# Side-chain replacements in an antibody Fv directed at an archaeal DUF7718 domain-containing protein

Target sequence: MGMKEIYVKDLDLGHKRRLIKKLYKVKKSKEYPIGLKFCIQYLYQRNDEWLEIVRIDNYLHQNKPGTHIHLFNKEQVKREELTFKEAEIRAEETAEKIIGFLEGEKNGKD

Starting Fv: VH: EVQLQQSGPELVKPGASVKISCKASGYYSTRRIFNWMKQSPEKSLEWIGEIFMKTGRTTDNQKFKAKATLTVDKSSSTAYMQLKSLTSEDSAVYYCARNTNLYWGQGTSVTVSS VL: DIVLTQSPASLAVSLGQRATISCRASESETDGILAFYQWYQQKPGQPPKVLIYAWDTRMSGVPARFSGSGSGTDFSLNIHPVEEDDIAMYFCQQVSLDSNTFGGGTKLEIK

Predicted complex (target, then binder):
Amino acid sequence: MGMKEIYVKDLDLGHKRRLIKKLYKVKKSKEYPIGLKFCIQYLYQRNDEWLEIVRIDNYLHQNKPGTHIHLFNKEQVKREELTFKEAEIRAEETAEKIIGFLEGEKNGKD
Amino acid sequence: EVQLQQSGPELVKPGASVKISCKASGYYSTRRIFNWMKQSPEKSLEWIGEIFMKTGRTTDNQKFKAKATLTVDKSSSTAYMQLKSLTSEDSAVYYCARNTNLYWGQGTSVTVSS
Amino acid sequence: DIVLTQSPASLAVSLGQRATISCRASESETDGILAFYQWYQQKPGQPPKVLIYAWDTRMSGVPARFSGSGSGTDFSLNIHPVEEDDIAMYFCQQVSLDSNTFGGGTKLEIK
Repeated sequence: MGMKEIYVKDLDLGHKRRLIKKLYKVKKSKEYPIGLKFCIQYLYQRNDEWLEIVRIDNYLHQNKPGTHIHLFNKEQVKREELTFKEAEIRAEETAEKIIGFLEGEKNGKD
Repeated sequence: EVQLQQSGPELVKPGASVKISCKASGYYSTRRIFNWMKQSPEKSLEWIGEIFMKTGRTTDNQKFKAKATLTVDKSSSTAYMQLKSLTSEDSAVYYCARNTNLYWGQGTSVTVSS
Repeated sequence: DIVLTQSPASLAVSLGQRATISCRASESETDGILAFYQWYQQKPGQPPKVLIYAWDTRMSGVPARFSGSGSGTDFSLNIHPVEEDDIAMYFCQQVSLDSNTFGGGTKLEIK
């Protein structure tokens, strides 16, 4: 395995939003050329359930490397080359768009 | 209450460029997503694209990618759309809107006349 | 590519009767979670105003005589009873992460 946690943060963003960030150091390989493995999860609480609106990770899926964007826990939706920092920004943007469509005018109460 | 104020009407010649502004009043949030729409007199509404205030990242309708450039100024909470190489086909009312809050600006009329 | 077919293009309804406007998406819609439907009213000289968002949720301040319904690729806006204030253009919209598509519009008149 050779995986070392750099950090794991589980952040309450308020307003029913939660951000989970995971960053690990791994052995450099073709799959992880920079030696970093990460996962970003943006969650929203609706009807007393936490929904994973967006997950962005560079985990190996079906032996395919690179960064993947998953919506509502769906098997890989979109590929895009993103760093860990870019993935956090992208997760927020994507999740807030989806939350906006789901909640409409209620979303403006924060 | 949030309002979107667009710049005034434009009368321009073919080949010119125009830049339309859309200012969100009463607030500093950079989490806003701005959308732009075109409405010509005989056509349905068409989505031009979106821009994220925080990052300036855009998602563009391919039809308008060569025509329209979207930008933002975070310090003034203002979104911009520049239309270039104008023709009579570009004569329309252009709207900005907030995607997540369902609010629309008053519209900006652009008239391209020879 | 999503094609959103709205019908009818023009509709004349007596006061107090029901108006129904239909909106049909092409077969490219895959999952309702990633695509959202909204309905708009537009009066002359004004921007569009949202009536219904997230398929069937009425905006605050919109009268209960406006309702949205549908599933899959077929959606409709119902106005019952129709009042004089309802004379306007109506649009449907499908929204996804990468695209926004509007229907062609329906002009509602009182006969």

The site centres on a helical stretch of the DUF7718 protein, from Glu88 to Glu105. VH Lys54 and VH Arg57 pair with Glu92 and Glu93, VH Glu50 pairs with Lys97, and VL covers Leu71, Phe101 and Glu105. Binder residues carry a VH or VL prefix and are numbered sequentially along each chain; unprefixed residues belong to the target.

All structures and binding outcomes here are computed predictions, unsupported by affinity measurements. Each step modifies the baseline, the best design so far.

## 1. VH Thr55Arg

VH Thr55, in CDR-H2, only grazes Glu93. With arginine, predicted binding is essentially unchanged, and the baseline stays. The longer side chain packs against Ile89 and forms a salt bridge with Glu92, a gain perhaps offset by VL Leu97 leaving Leu71.

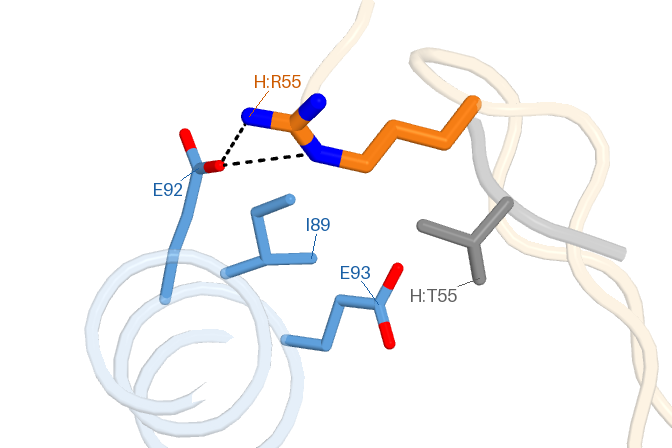
VH Thr55Arg beside Ile89, Glu92 and Glu93, with the old side chain gray, the new one orange and target residues blue. Dashes in these pictures mark polar contacts in a single prediction; a bond that most other predictions lack is treated as absent in the text.

## 2. VH Arg31Phe

VH Arg31, in CDR-H1, makes marginal contact with Glu92. The modelled interface holds level, and the replacement is not retained. The ring rests against Glu96, apparently too small a gain on its own.

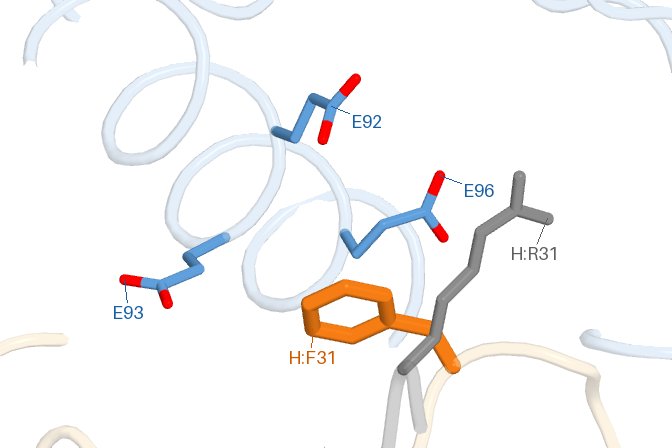
VH Arg31Phe with Glu92, Glu93 and Glu96.

## 3. VL Ile33Arg

VL Ile33, in CDR-L1, has no consistent target partner. Arginine leaves predicted binding about the same and is set aside. It merely brushes Gln76, suggesting a peripheral position.

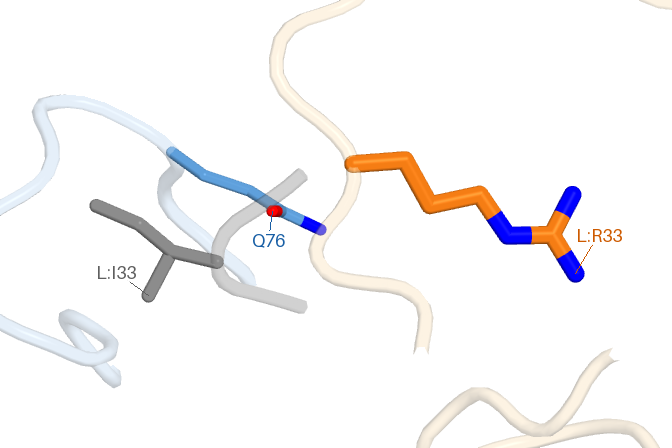
VL Ile33Arg near Gln76.

## 4. VL Ala54Ile

VL Ala54, in CDR-L2, lies just within reach of Phe101. Isoleucine is predicted to diminish binding. It finds no stable contact, the Fv shifts, and VL Met59 and VL Ser60 lose Glu105. Although CDR-L1 gains some packing, the branched side chain probably fits poorly here.

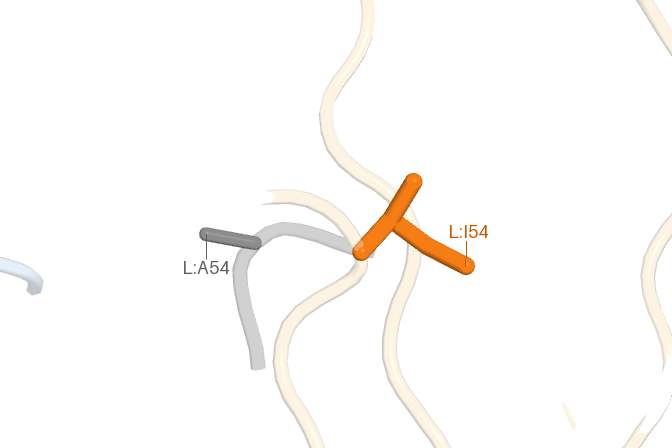
The VL Ala54Ile replacement in close-up.

## 5. VH Thr55Lys

Lysine now replaces the VH Thr55 that skims Glu93. Predicted binding scarcely moves, so the baseline stands. Lysine approaches Glu92 without making arginine's salt bridge, and VL Ser60 loses one hydrogen bond to Glu105. Positive charge here seems insufficient by itself.

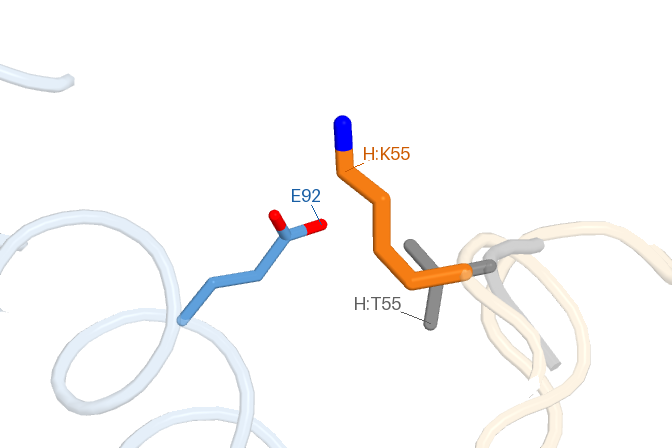
VH Thr55Lys near Glu92.

## 6. VL Tyr53Glu

The framework residue VL Tyr53 lies against Gly104 and Glu105. With glutamate the modelled interface deteriorates severely, and the Fv can no longer be placed reliably. The likely cause is the exchange of a broad packing surface for a negative charge beside Glu105.

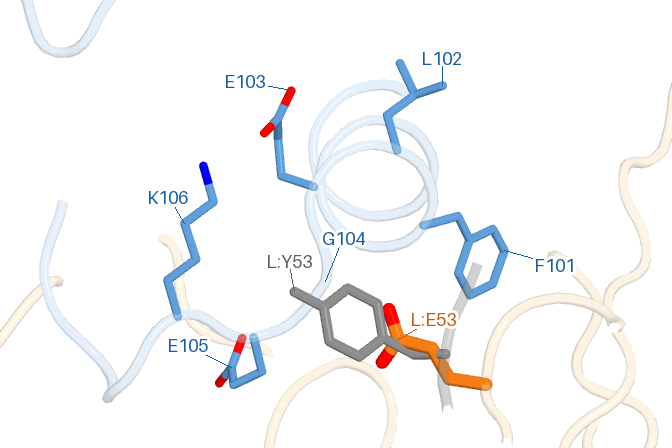
VL Tyr53Glu with the target segment from Phe101 to Lys106.

## 7. VH Arg31Phe/Thr55Arg and VL Phe36Tyr/Ser99Arg

VH Arg31 and VH Thr55 lightly touch Glu92 and Glu93, respectively; VL Phe36 packs against Phe101, and VL Ser99 has no regular partner. The combination is predicted to boost binding and becomes the baseline.

VH Phe31 now contacts His15, Arg17 and Glu96, while VH Arg55 lies along Ile89 and bridges to both Glu88 and Glu92. VL Tyr36 keeps Phe101, and VL Arg99 remains unengaged. The wider VH contacts may outweigh VL contacts lost at Leu71 and Lys78, but both VH replacements are neutral alone, so no single change earns the credit.

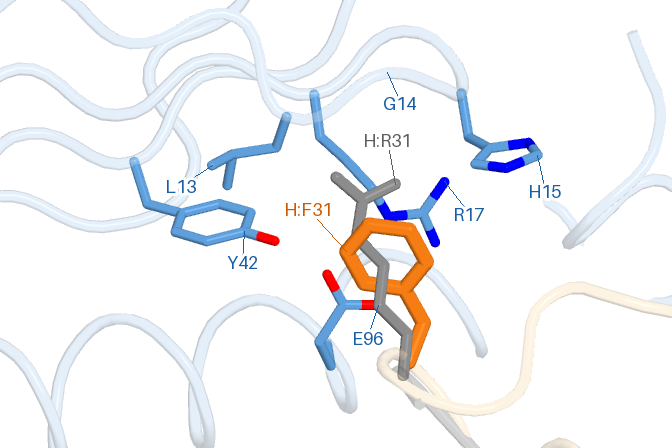
VH Arg31Phe among Leu13, Gly14, His15, Arg17, Tyr42 and Glu96.

## 8. VL Ser60Lys

VL Ser60, in CDR-L2, hydrogen-bonds to Glu105 through both backbone and side chain. The modelled interface deteriorates with lysine. Despite its complementary charge, it makes no lasting contact; the pose shifts and VL Met59 also leaves Glu105. Close approach may require a small residue.

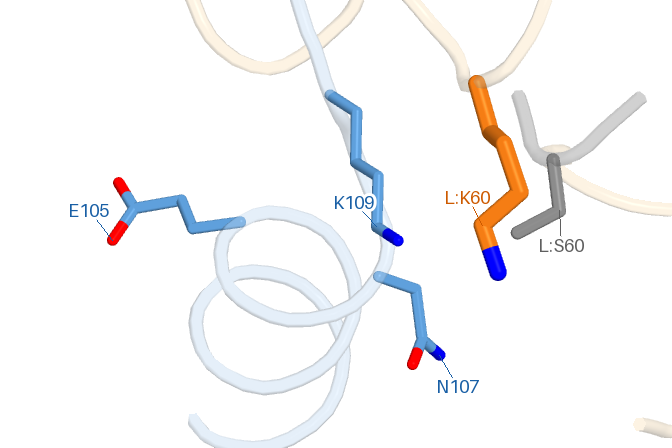
VL Ser60Lys with Glu105, Asn107 and Lys109.

## 9. VL Ser60Tyr

The same VL serine, doubly bonded to Glu105, becomes tyrosine. This is predicted to diminish binding sharply. Again the Fv moves, losing both hydrogen bonds and the VL Met59 contact, which is consistent with poor tolerance of bulk.

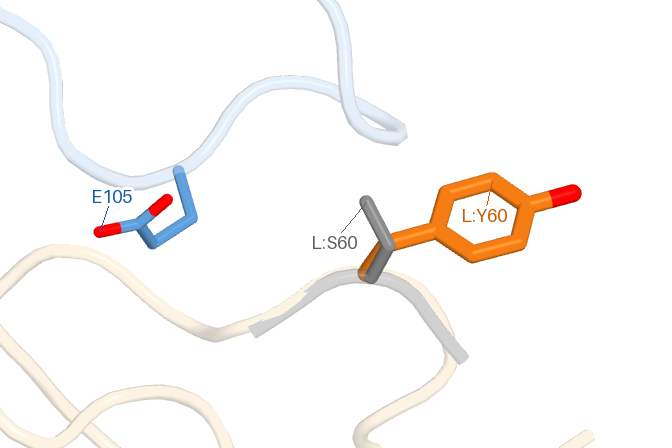
VL Ser60Tyr near Glu105.

## 10. VH Thr100Ser

VH Thr100, in CDR-H3, sits against Gly100 and Phe101. With serine the modelled interface improves, giving a new baseline. VH Ser100 retains Phe101 and hydrogen-bonds to the Lys97 backbone. As the pose adjusts, VH Phe31 reaches Leu13, VH Arg32 pairs with Glu103 and VH Ile33 meets Glu93. Removing a methyl group probably lets VH settle against the helix, although VL loosens, including at the bond between VL Ser60 and Glu105.

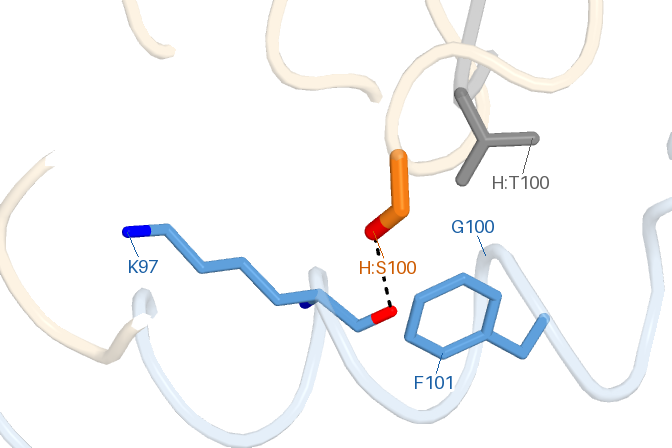
VH Thr100Ser with Lys97, Gly100 and Phe101.

## 11. VH Tyr28Asn/Ser100Trp and VL Met59Lys/Leu97Glu

VH Tyr28 contacts His15, VH Ser100 engages Lys97 and Phe101, VL Met59 grazes Glu105, and VL Leu97 packs against Lys78, Arg90 and Thr94. Together, the replacements are predicted to diminish binding greatly.

The new contacts look plausible: VH Trp100 keeps the hydrogen bond, VL Lys59 meets Glu105, and VL Glu97 pairs with Lys78 and Arg90. However, VH Asn28 abandons His15, and VH Arg32 loses Glu103. These exchanges do not readily explain so large a decline.

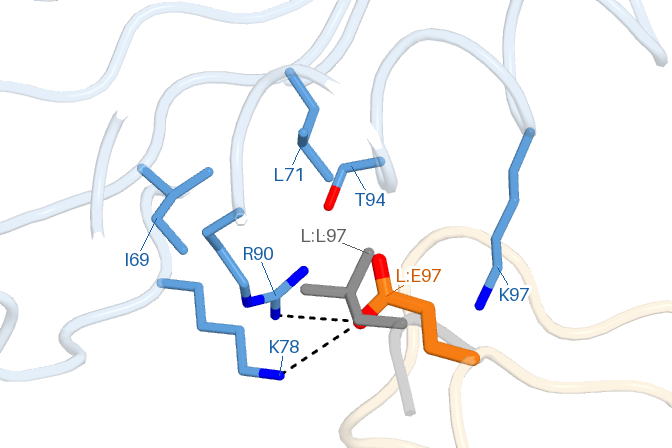
VL Leu97Glu among Ile69, Leu71, Lys78, Arg90, Thr94 and Lys97.

## 12. VL Leu97Asn

Here VL Leu97, the CDR-L3 residue against Lys78, Arg90 and Thr94, changes alone. The modelled interface deteriorates. Asparagine preserves the backbone hydrogen bond to Lys97 but loses the packing, and VL Asp98 parts from Arg90. Leucine probably suits the aliphatic portions of these polar target side chains.

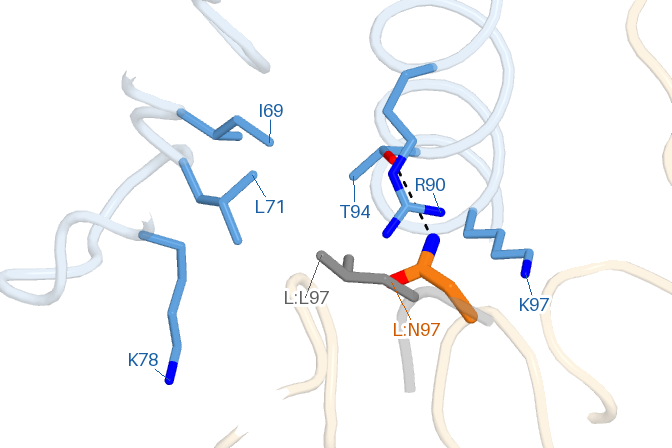
VL Leu97Asn with target residues including Lys78, Arg90, Thr94 and Lys97.

## 13. VH Ser100Gly and VL Leu34Pro/Tyr36Ile/Tyr53Phe

VH Ser100 bonds to Lys97, VL Leu34 touches Leu71, VL Tyr36 covers Ile98 and Phe101, and VL Tyr53 meets Glu105. A large deterioration of the modelled interface follows. In the shifted pose, VL Phe53 contacts Phe101 and Glu105, but VH Gly100 lacks the hydrogen bond, and VL Pro34 and VL Ile36 disengage. Lost hydrophobic packing is a likely contributor, though the effects cannot be separated.

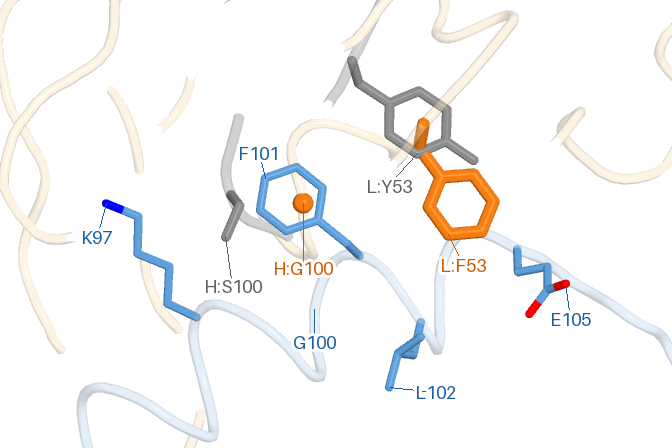
VL Tyr53Phe and VH Ser100Gly with Lys97, Gly100, Phe101, Leu102 and Glu105.

## 14. VH Arg32Leu/Arg55Gly and VL Ser60Leu/Ser96Asn

VH Arg32 pairs with Glu103 while lying near Arg17, and VH Arg55 bridges Glu88 and Glu92. VL Ser60 skims Glu105, and the VL Ser96 backbone bonds to Lys97. This set is predicted to diminish binding. Of the new residues, only VL Asn96 reaches the target, brushing Lys97. Losing the salt bridges and hydrogen bond plausibly outweighs any relief of repulsion from Arg17.

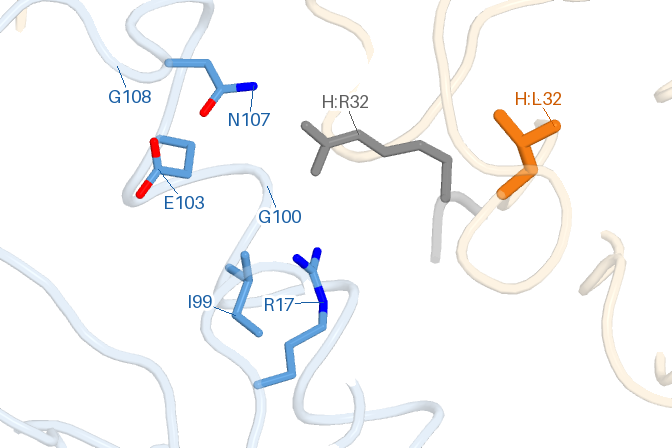
VH Arg32Leu with target residues including Arg17 and Glu103.

## 15. VL Trp55Asn

VL Trp55, in CDR-L2, has only a glancing contact with Lys74. Predicted binding is much the same with asparagine, and the baseline keeps tryptophan. The smaller residue finds no partner, implying that the ring contributes little.

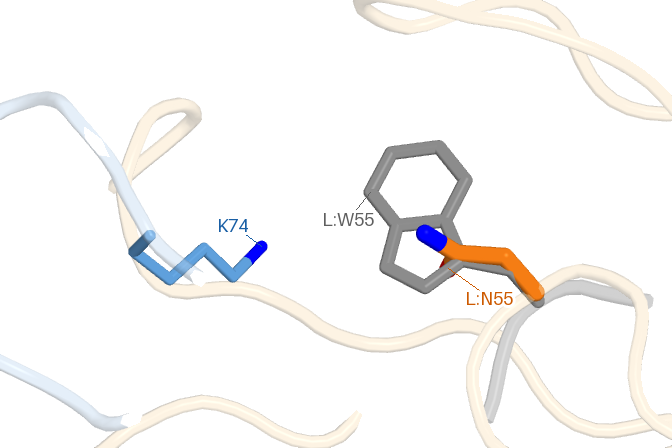
VL Trp55Asn near Lys74.

## 16. VH Phe31Trp/Tyr103Leu and VL Ser60His/Leu97Tyr

VH Phe31 contacts Leu13, His15, Arg17 and Glu96, while VH Tyr103 bonds to the Gly104 backbone and touches Asn107. VL Ser60 grazes Glu105, and VL Leu97 rests on Lys78, Arg90 and Thr94. On replacement, the modelled interface deteriorates. VH Trp31 adds Glu92, but VH Leu103 and VL His60 are unengaged, and VL Tyr97 packs only against Arg90. The combined losses probably exceed the gain.

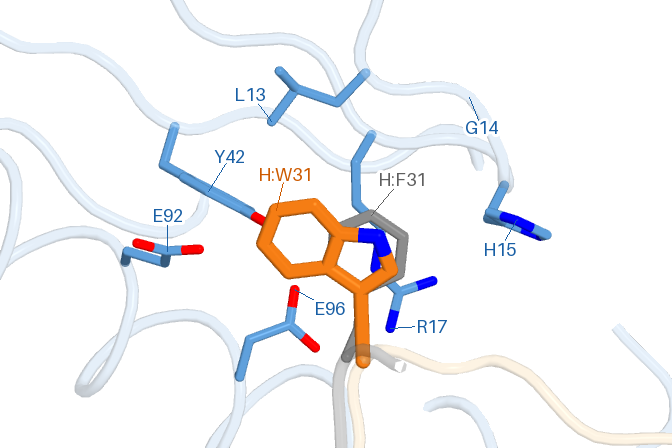
VH Phe31Trp with target residues including Leu13, His15, Arg17, Glu92 and Glu96.

## The resulting design and the target's preferences

The best design is that of step 10, carrying VH Arg31Phe/Thr55Arg/Thr100Ser and VL Phe36Tyr/Ser99Arg. It is predicted to bind better than the starting Fv, and its interface is modelled with moderate confidence.

Final Fv: VH: EVQLQQSGPELVKPGASVKISCKASGYYSTFRIFNWMKQSPEKSLEWIGEIFMKRGRTTDNQKFKAKATLTVDKSSSTAYMQLKSLTSEDSAVYYCARNSNLYWGQGTSVTVSS VL: DIVLTQSPASLAVSLGQRATISCRASESETDGILAYYQWYQQKPGQPPKVLIYAWDTRMSGVPARFSGSGSGTDFSLNIHPVEEDDIAMYFCQQVSLDRNTFGGGTKLEIK

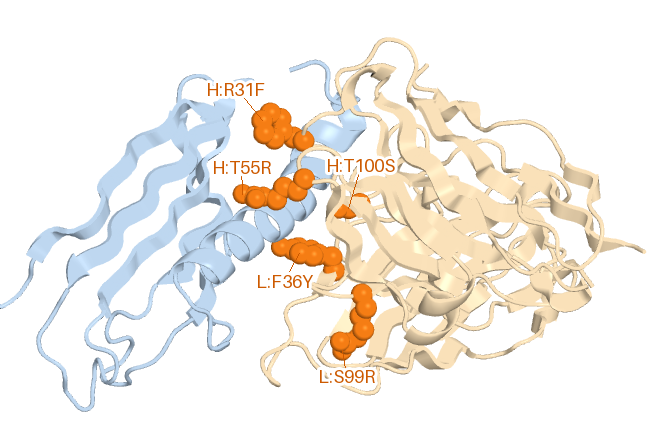
The final complex, with the target pale blue, the binder pale orange and side chains differing from the start as orange spheres.

The predictions favor close packing along the helix from Lys97 to Glu105: a small hydrogen-bonding serine at VH 100 and aromatic rings at VL 36, VL 53 and VH 103. Leucine suits VL 97 and probably VL 34. Around this core, they favor an aromatic residue at VH 31 and complementary charges, with arginines at VH 32 and VH 55 facing target glutamates. Support is most direct for VH 100, VL 53 and VL 97; the other preferences are inferred from combined replacements.

The predictions disfavor negative charge at VL 53, added bulk at VL 54 or VL 60, and polar replacements that sacrifice packing at VL 97. An extra salt bridge alone is not necessarily expected to strengthen binding.